# Fitting a minibinder to a MoaD/ThiS family protein

How does a binder cover greasy side chains when charged ones lie right beside them? Burying hydrocarbon is favourable, but taking water from a charge is costly unless a partner replaces it. Our target, a bacterial MoaD/ThiS family protein, poses this problem with a surface that mixes phenylalanines, arginines and acidic residues.

Target sequence: MNDTVDQTVEVKVELFGRARIAADRREVTVVVPNRAGARDVAAALLESCPELEGLAVLEDGSGLLESYTLNLNGTTFIGESPVPIEPGDTLLLFSSQAGG

Starting minibinder, 94 residues: SLEDEIFLKKLLRELKKIFPDAKSINIELYPQPDIPAQVLIYLKIKSATDEQVEKFKKVANKFGYKLVYKIFDPKNNMLIFIIEKMTEEELEEQ

Modelled complex:
Amino acid sequence: MNDTVDQTVEVKVELFGRARIAADRREVTVVVPNRAGARDVAAALLESCPELEGLAVLEDGSGLLESYTLNLNGTTFIGESPVPIEPGDTLLLFSSQAGG
Amino acid sequence: SLEDEIFLKKLLRELKKIFPDAKSINIELYPQPDIPAQVLIYLKIKSATDEQVEKFKKVANKFGYKLVYKIFDPKNNMLIFIIEKMTEEELEEQ
């Protein structure tokens, strides 16, 4: 059976800096494909945490603002190319530059 | 606040001692009433040794903060430390 297509996972996104202030919380839980890129996570973030619209997430949910970065478990930057996301993983959302 | 400004100046002074090769150091304090305060530290630096990181951890602990993430962005030669204020329980264990 080839039934691994369209698999999803719940994952915690920890918020830092201005995003944490805007959301007024440490983290949000989102649902993403079990292989996810930054665009997948941005869309899920906008759905779960609309406070991030126009701050960390583009208004249409198509991606992150250029200055924002996702990192998996503090070890792997997530860009356009999807990476495996497993239960118990943590995504970090922060500005890649001071001032964000 | 004046307390925050004094803290940030002292932290910057210590960071300059530990990381003399950093081309820039930026420190941002993000306090919240009901969530532990965060500090994001951006070091423009090509690399850091384990000894430098351990010295930084000790300095952060002295100020009542714990290192929660160390992230190196090689595209920008940027070392990012994320530290959070310790709880009273964590401070008592030092």
């Amino acid at each position: 059976m080839n039934d691994t297509v369209d698999q999803t996972v719940e994952v915690k996104v920890e918020l830092f800096g201005r995003a944490r202030i805007a959301a007024d919380r440490r983290e949000v839980t989102v649902v993403v494909p079990n292989r996810a890129g930054a665009r997948d996570v941005a869309a899920a973030l906008l759905e779960s945490c609309p406070e991030l619209e126009g701050l960390a997430v583009l208004e249409d949910g198509s991606g992150l603002l250029e200055s924002y970065t996702l990192n998996l478990n503090g070890t792997t930057f997530i860009g356009e190319s999807p990476v495996p996301i497993e239960p118990g993983d943590t995504l970090l959302l922060f500005s890649s530059q001071a001032g964000g | 606040s004046l307390e925050d400004e004094i803290f940030l100046k002292k932290l910057l002074r210590e960071l300059k001692k530990i990381f003399p090769d950093a081309k820039s150091i930026n420190i941002e304090l993000y306090p919240q009433p009901d969530i532990p305060a965060q500090v994001l530290i951006y070091l423009k630096i090509k690399s850091a040794t384990d000894e430098q990181v351990e010295k930084f951890k000790k300095v952060a602990n002295k100020f009542g903060y714990k290192l929660v993430y160390k992230i190196f962005d090689p595209k920008n030669n940027m070392l990012i430390f994320i530290i959070e204020k310790m709880t009273e329980e964590e401070l008592e264990e030092q």

Nothing here is measured in a lab: the structures are computed, and each outcome is a model's judgement of the interface. Every mutant is made from the running best binder.

## 1. Y42M/F72Y/I82Y

Does Y42M/F72Y/I82Y favour or disfavour binding? Prediction: it does neither, so the starting design stays.

On binder strand 2, M42 gives up a hydrogen bond to the target's S95 backbone, while Y82 on strand 4 gains one to target E14. Position 72 remains marginal. The pose shifts, and gains may offset losses.

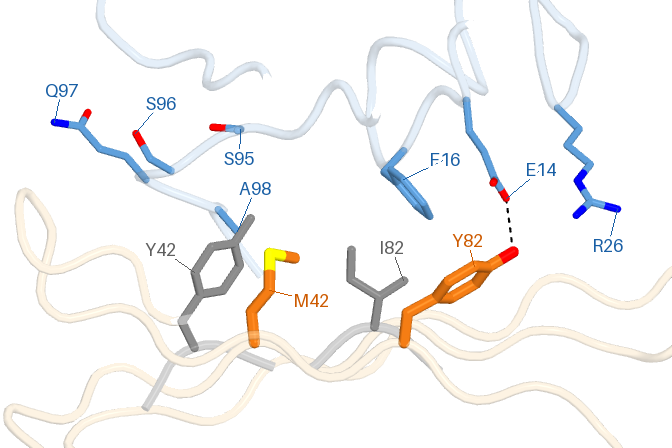
Y42M/I82Y near target E14, F16 and S95, with old side chains gray, new ones orange and target residues blue. These views use one predicted model apiece and draw its polar contacts as dashes; the text follows the consensus of the predictions, so the two can differ.

## 2. N26T/I35R/Q38F

Claim: N26T/I35R/Q38F binds better than the running best. Agree or disagree? Prediction: disagree; it binds worse.

The binder's loop residue R35 forms a salt bridge with target D24 but leaves target R20, R25 and R26. On strand 2, F38 cannot keep glutamine's hydrogen bond to the target's G17 backbone. Either loss could matter, whereas T26 still meets target A98.

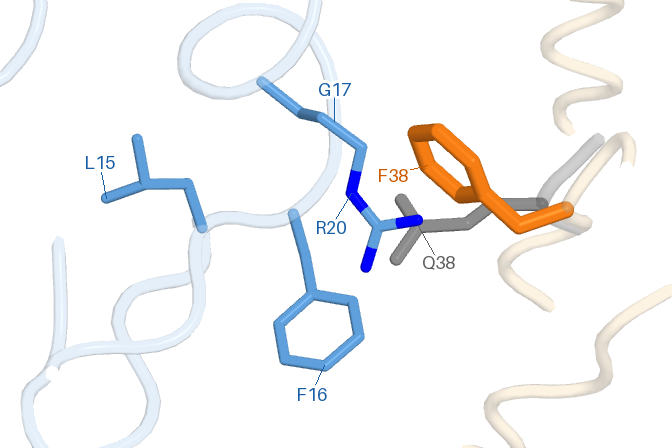
Q38F beside target F16, G17 and R20.

## 3. Q38N/L40Y/P74A

Does Q38N/L40Y/P74A cost us anything? Prediction: yes, some binding is lost.

One carbon shorter than glutamine, N38 loses the bond to target G17 and only grazes target F16 and R20. Nearby Y40 adds contact with target F94, apparently without compensating. Loop position 74 has no lasting contact either way.

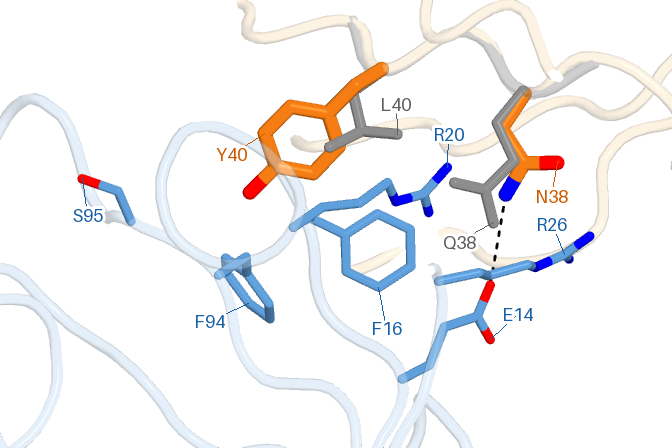
Q38N/L40Y near target F16, R20 and F94, with the old binder laid onto the new pose.

## 4. Q38F/I80P

Does Q38F/I80P improve recognition of the target? Prediction: no, recognition worsens.

F38 again sacrifices the bond to target G17, and P80 nearly loses isoleucine's contact with target F94. Proline also lacks a backbone NH, so it may unsettle the binder's strand 4.

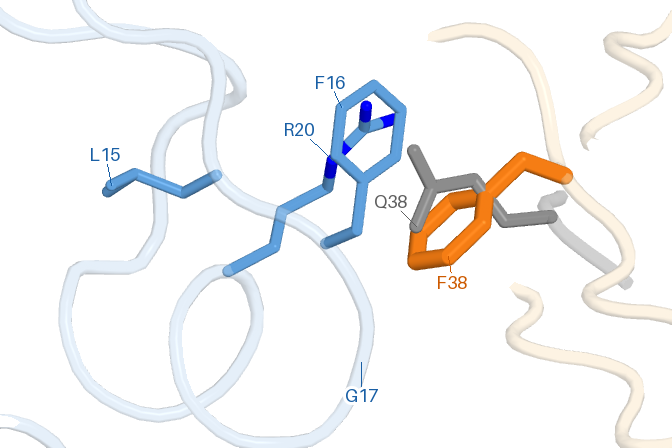
Q38F with target L15, F16, G17 and R20.

## 5. Y30H/Y42A/I80V

Will the target be bound less tightly after Y30H/Y42A/I80V? Prediction: yes, less tightly.

All three side chains shrink. H30 on strand 1 loses target R18, and A42 loses target S95 and Q97, although V80 still reaches target F94. Thinner coverage is a plausible cause.

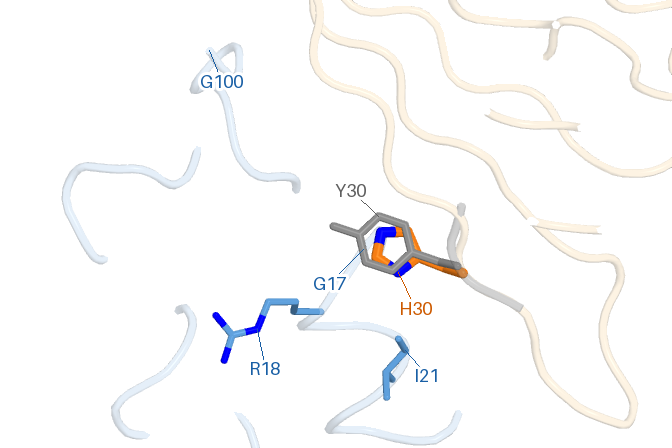
Y30H beside target G17, R18 and I21.

## 6. D34N/I35F/Q38M

Should D34N/I35F/Q38M strengthen or weaken binding? Prediction: it strengthens binding, and this mutant becomes the running best.

M38 trades glutamine's hydrogen bond for packing against target G17, keeping target F16 and R20. F35 lies along target D24, R25 and R26, while N34 makes no lasting contact. Flexible methionine may fit where a ring fits poorly, but we cannot divide the credit.

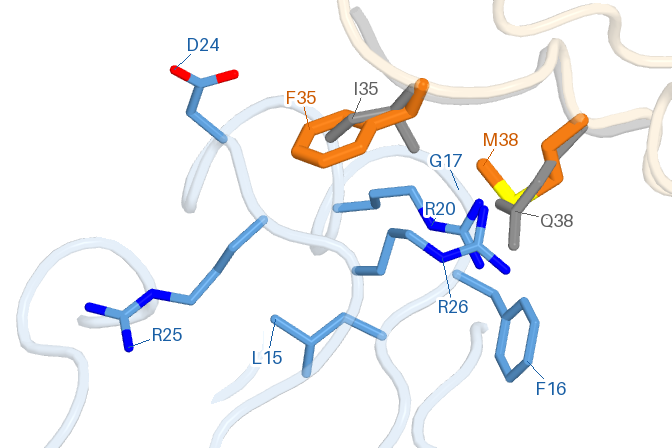
I35F/Q38M among target F16, G17, R20, D24, R25 and R26.

## 7. I71F/E84Y

Is binding favoured or disfavoured by I71F/E84Y? Prediction: it is disfavoured.

On strand 3, the binder's F71 spreads beyond target F77 and F94 to target N71, G74 and L92. On strand 4, Y84 replaces salt bridges to target R20 and R26 with hydrogen bonds to target E14 and R20. The lost charge pairing may outweigh the extra packing.

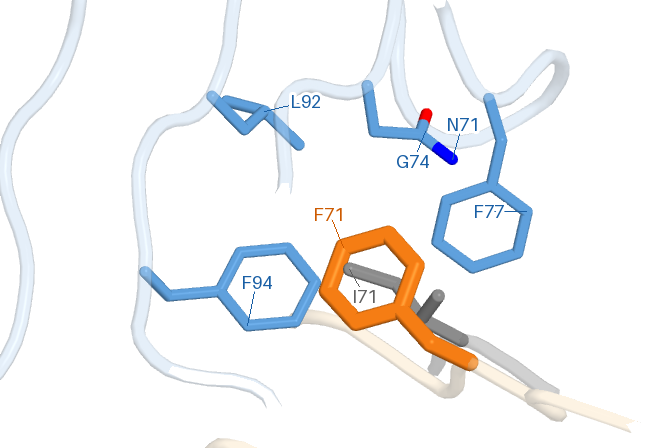
I71F amid target N71, G74, F77, L92 and F94.

## 8. P31V/Q32D

Claim: P31V/Q32D outbinds the running best. Agree or disagree? Prediction: agree, it binds better, and we carry both mutations forward.

These loop residues hardly explain why: V31 only brushes target I21, and D32 sits near the like charge of target D24. The benefit may be indirect, since binder N34 and E28 now hydrogen-bond to target D24 and Q97 respectively, and binder F35 reaches target R20.

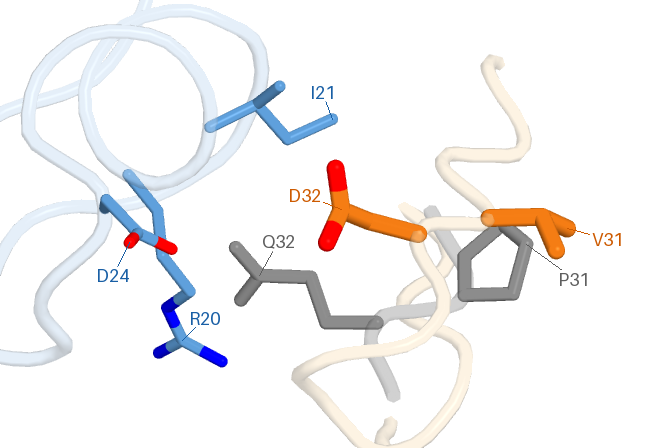
P31V/Q32D near target R20, I21 and D24.

## 9. F35E/M38Q

Is there a binding cost to F35E/M38Q? Prediction: yes, a large one.

E35 exchanges broad packing for a salt bridge with target R26, and Q38 recovers its bond to the target's G17 backbone. These polar contacts may not repay the loss of nonpolar packing and the cost of shedding water.

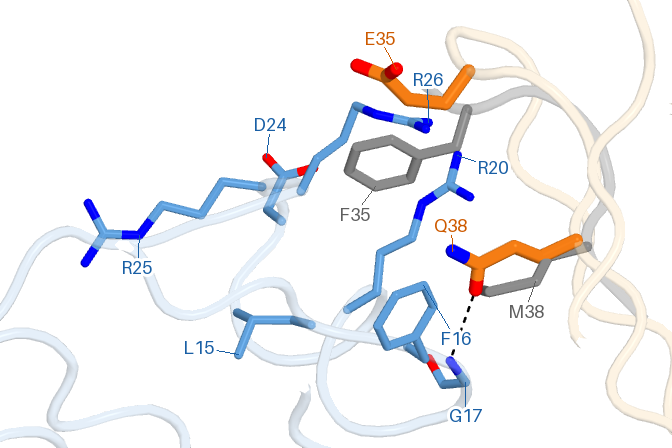
F35E/M38Q with target F16, G17, R20 and R26.

## 10. D73M/I80Y

Does D73M/I80Y confer better recognition? Prediction: no, it is essentially unaffected, and the running best stands.

M73 on strand 3 rests against target F77, as aspartate does. Y80 keeps target F94, adds target F77 and bonds to the target's S96 backbone. The extra contacts bring no evident reward.

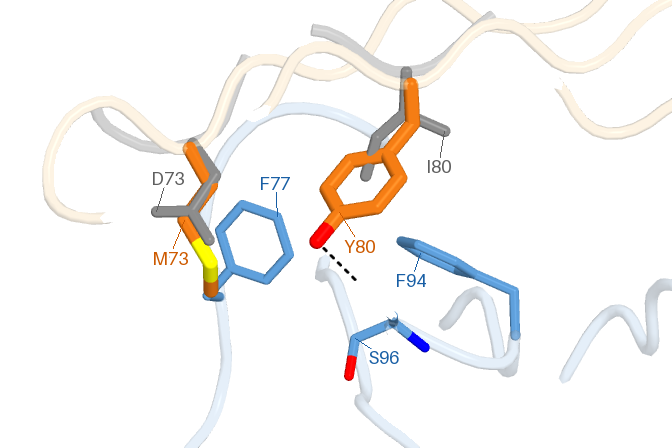
D73M/I80Y beside target F77, F94 and S96.

## 11. D73L/N76L/E84G

Will D73L/N76L/E84G loosen the hold on the target? Prediction: yes, greatly.

L73 adds contact with target S96, and loop residue L76 stays peripheral. G84 abandons the salt bridges to target R20 and R26, and the pose shifts. Suspicion again falls on the missing carboxylate, though glycine can also destabilise a strand.

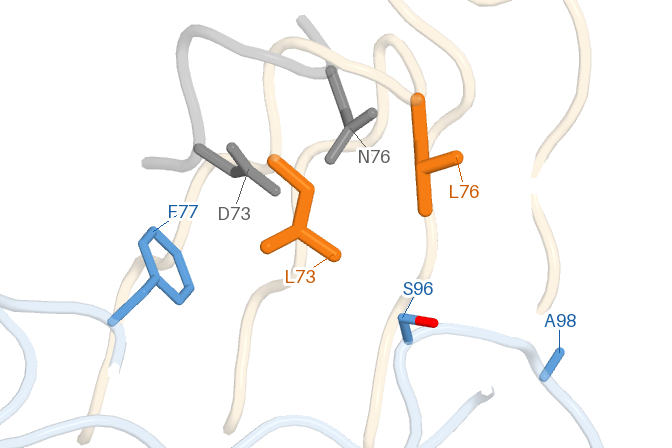
D73L/N76L near target F77, S96 and A98.

## 12. Y69N/I80E

Is Y69N/I80E expected to strengthen or weaken binding? Prediction: it weakens binding sharply.

On strand 3, Y69 hydrogen-bonds to target E14 and covers target F16, G74 and L92; the small N69 scarcely reaches this patch. E80 meanwhile puts a charge against the target's nonpolar F94. Both changes plausibly hurt.

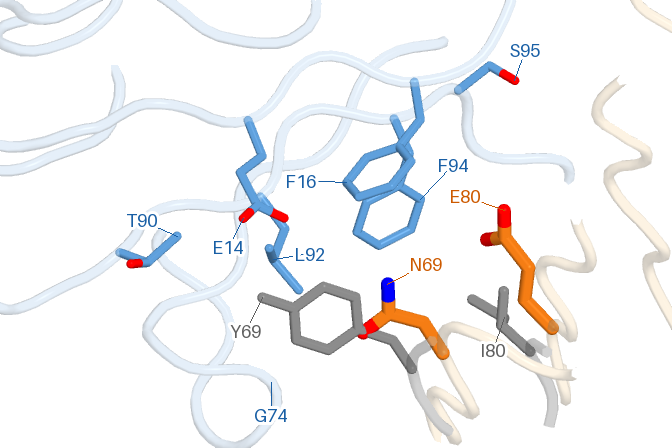
Y69N/I80E with target E14, F16, L92 and F94.

## 13. D32E/M38A/Y42H

Does D32E/M38A/Y42H favour or disfavour binding? Prediction: it strongly disfavours it.

H42 preserves tyrosine's contacts with target S95 and Q97. A38, however, withdraws from target F16 and G17, and E32 eases off target I21. The space that methionine vacates is a likely contributor.

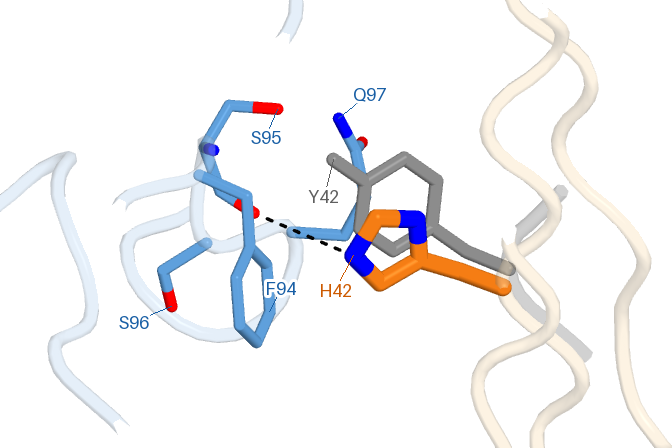
Y42H beside target F94, S95, S96 and Q97.

## 14. M38F/E84Y

Claim: M38F/E84Y is a better binder than the running best. Agree or disagree? Prediction: disagree; it binds far worse.

F38 meets the same target residues as methionine, though perhaps too rigidly. Y84 reaches target E14 and F16 but forfeits the salt bridges to target R20 and R26. Both mutations also appear in earlier setbacks, and neither is isolated.

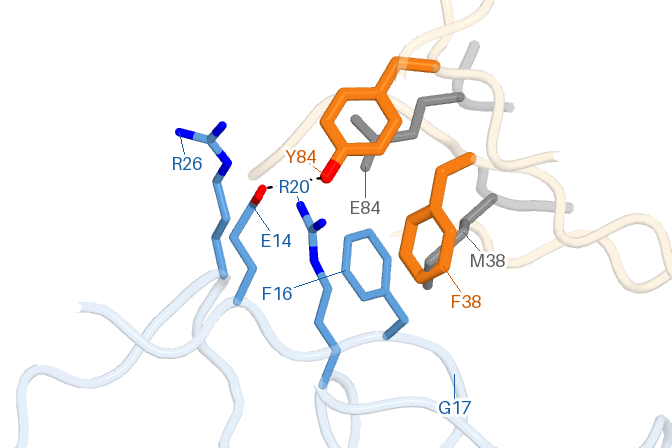
M38F/E84Y among target E14, F16, R20 and R26.

## 15. F35I/Y42E

Do we pay anything for F35I/Y42E? Prediction: yes, binding drops.

The smaller I35 keeps target R20 and D24 but releases target R25 and R26. E42 bonds to target S96 in place of the S95 backbone. Reduced arginine coverage or the new charge could be responsible.

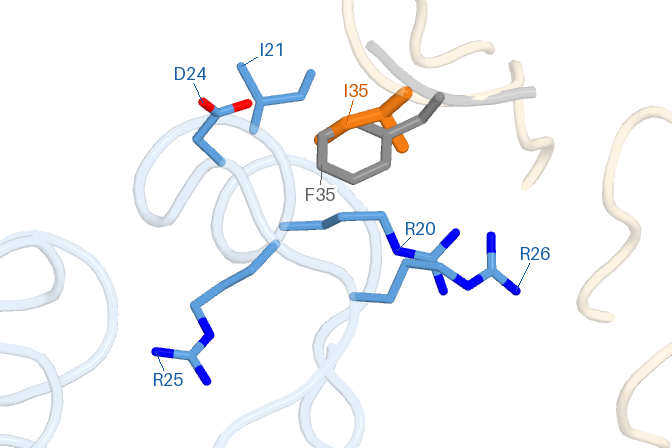
F35I near target R20, D24, R25 and R26.

## 16. K44H/I82F

Is the target recognised better with K44H/I82F? Prediction: no, about equally, so neither mutation is kept.

On strand 2, H44 drops lysine's hydrogen bond to the target's G100 backbone. F82 keeps target F16 and adds target F94. The effects may cancel, or both may be small.

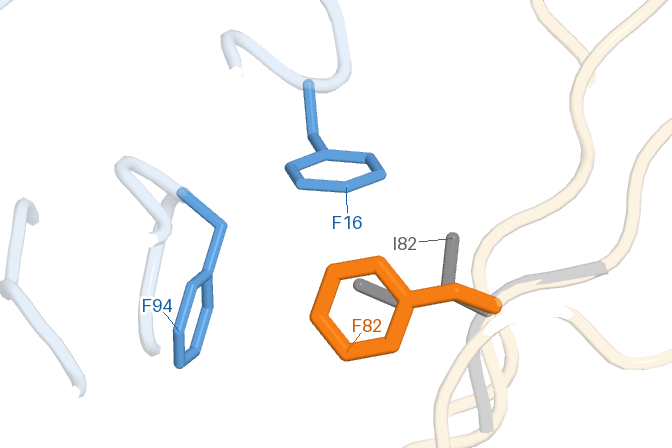
I82F beside target F16 and F94.

## 17. F35K/I82D

Will the target be held less tightly after F35K/I82D? Prediction: yes, far less tightly.

No reliable pose emerges, so we can only reason from the old contacts. K35 would bring positive charge to the target's arginines, and D82 would press a carboxylate against target F16.

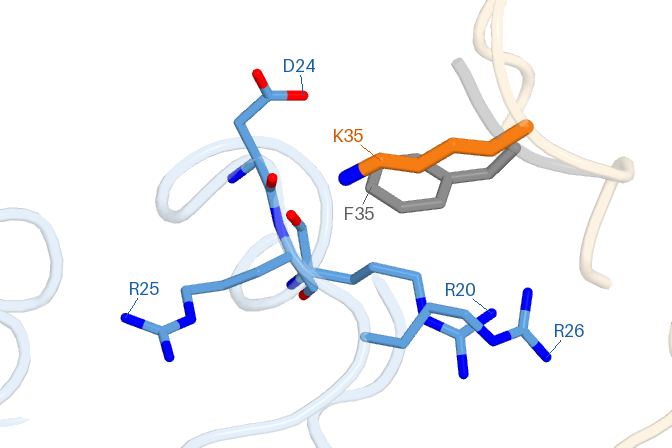
F35K near target R20, D24, R25 and R26, with the mutant laid onto the earlier design's pose.

## 18. F35M/Y42F

Should F35M/Y42F strengthen or weaken binding? Prediction: neither; binding stays about the same, and the running best remains.

M35 covers the same target residues as phenylalanine. F42 loses the bond to target S95 but settles against target F94 and S96, suggesting that the hydroxyl is dispensable here.

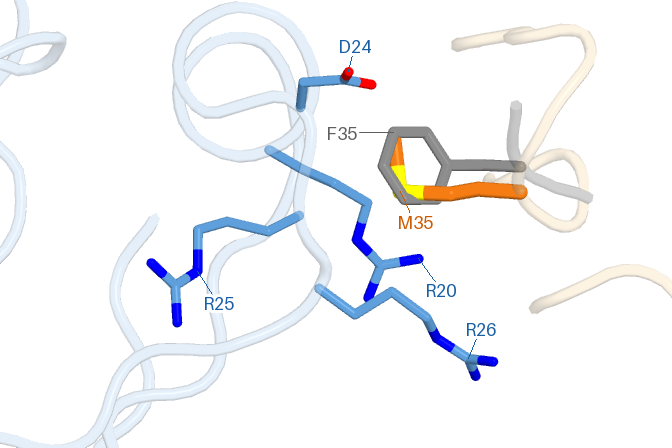
F35M with target R20, D24, R25 and R26.

## What does this target want?

The overall best is mutant 8, which carries P31V/Q32D/D34N/I35F/Q38M. It has a confidently modelled interface and is predicted to bind far better than the start.

Final sequence: SLEDEIFLKKLLRELKKIFPDAKSINIELYVDPNFPAMVLIYLKIKSATDEQVEKFKKVANKFGYKLVYKIFDPKNNMLIFIIEKMTEEELEEQ

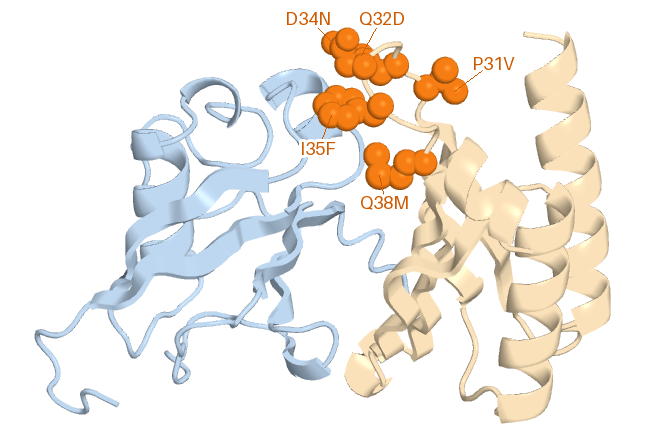
The whole final complex, target pale blue and binder pale orange, with side chains that differ from the start as orange spheres.

Because the mutations always come in groups, preferences at single positions are inferences. The predictions favour a large nonpolar residue at binder position 35, phenylalanine or methionine, across target R20, D24, R25 and R26. They favour methionine at 38 against target F16 and G17, and glutamate at 84 to pair with target R20 and R26.

They also favour keeping binder Y30 against target R18 and I21, Y69 over target E14 and F16, and I71, I80 and I82 on the target's phenylalanines. Aromatic residues appear tolerated at 80 and 82, as do methionine and phenylalanine at 42, without evident gain.

What should we avoid? The predictions argue against charges at binder positions 35, 80 and 82, short side chains or phenylalanine at 38, proline at 80, shrinking Y69 and removing the charge of E84.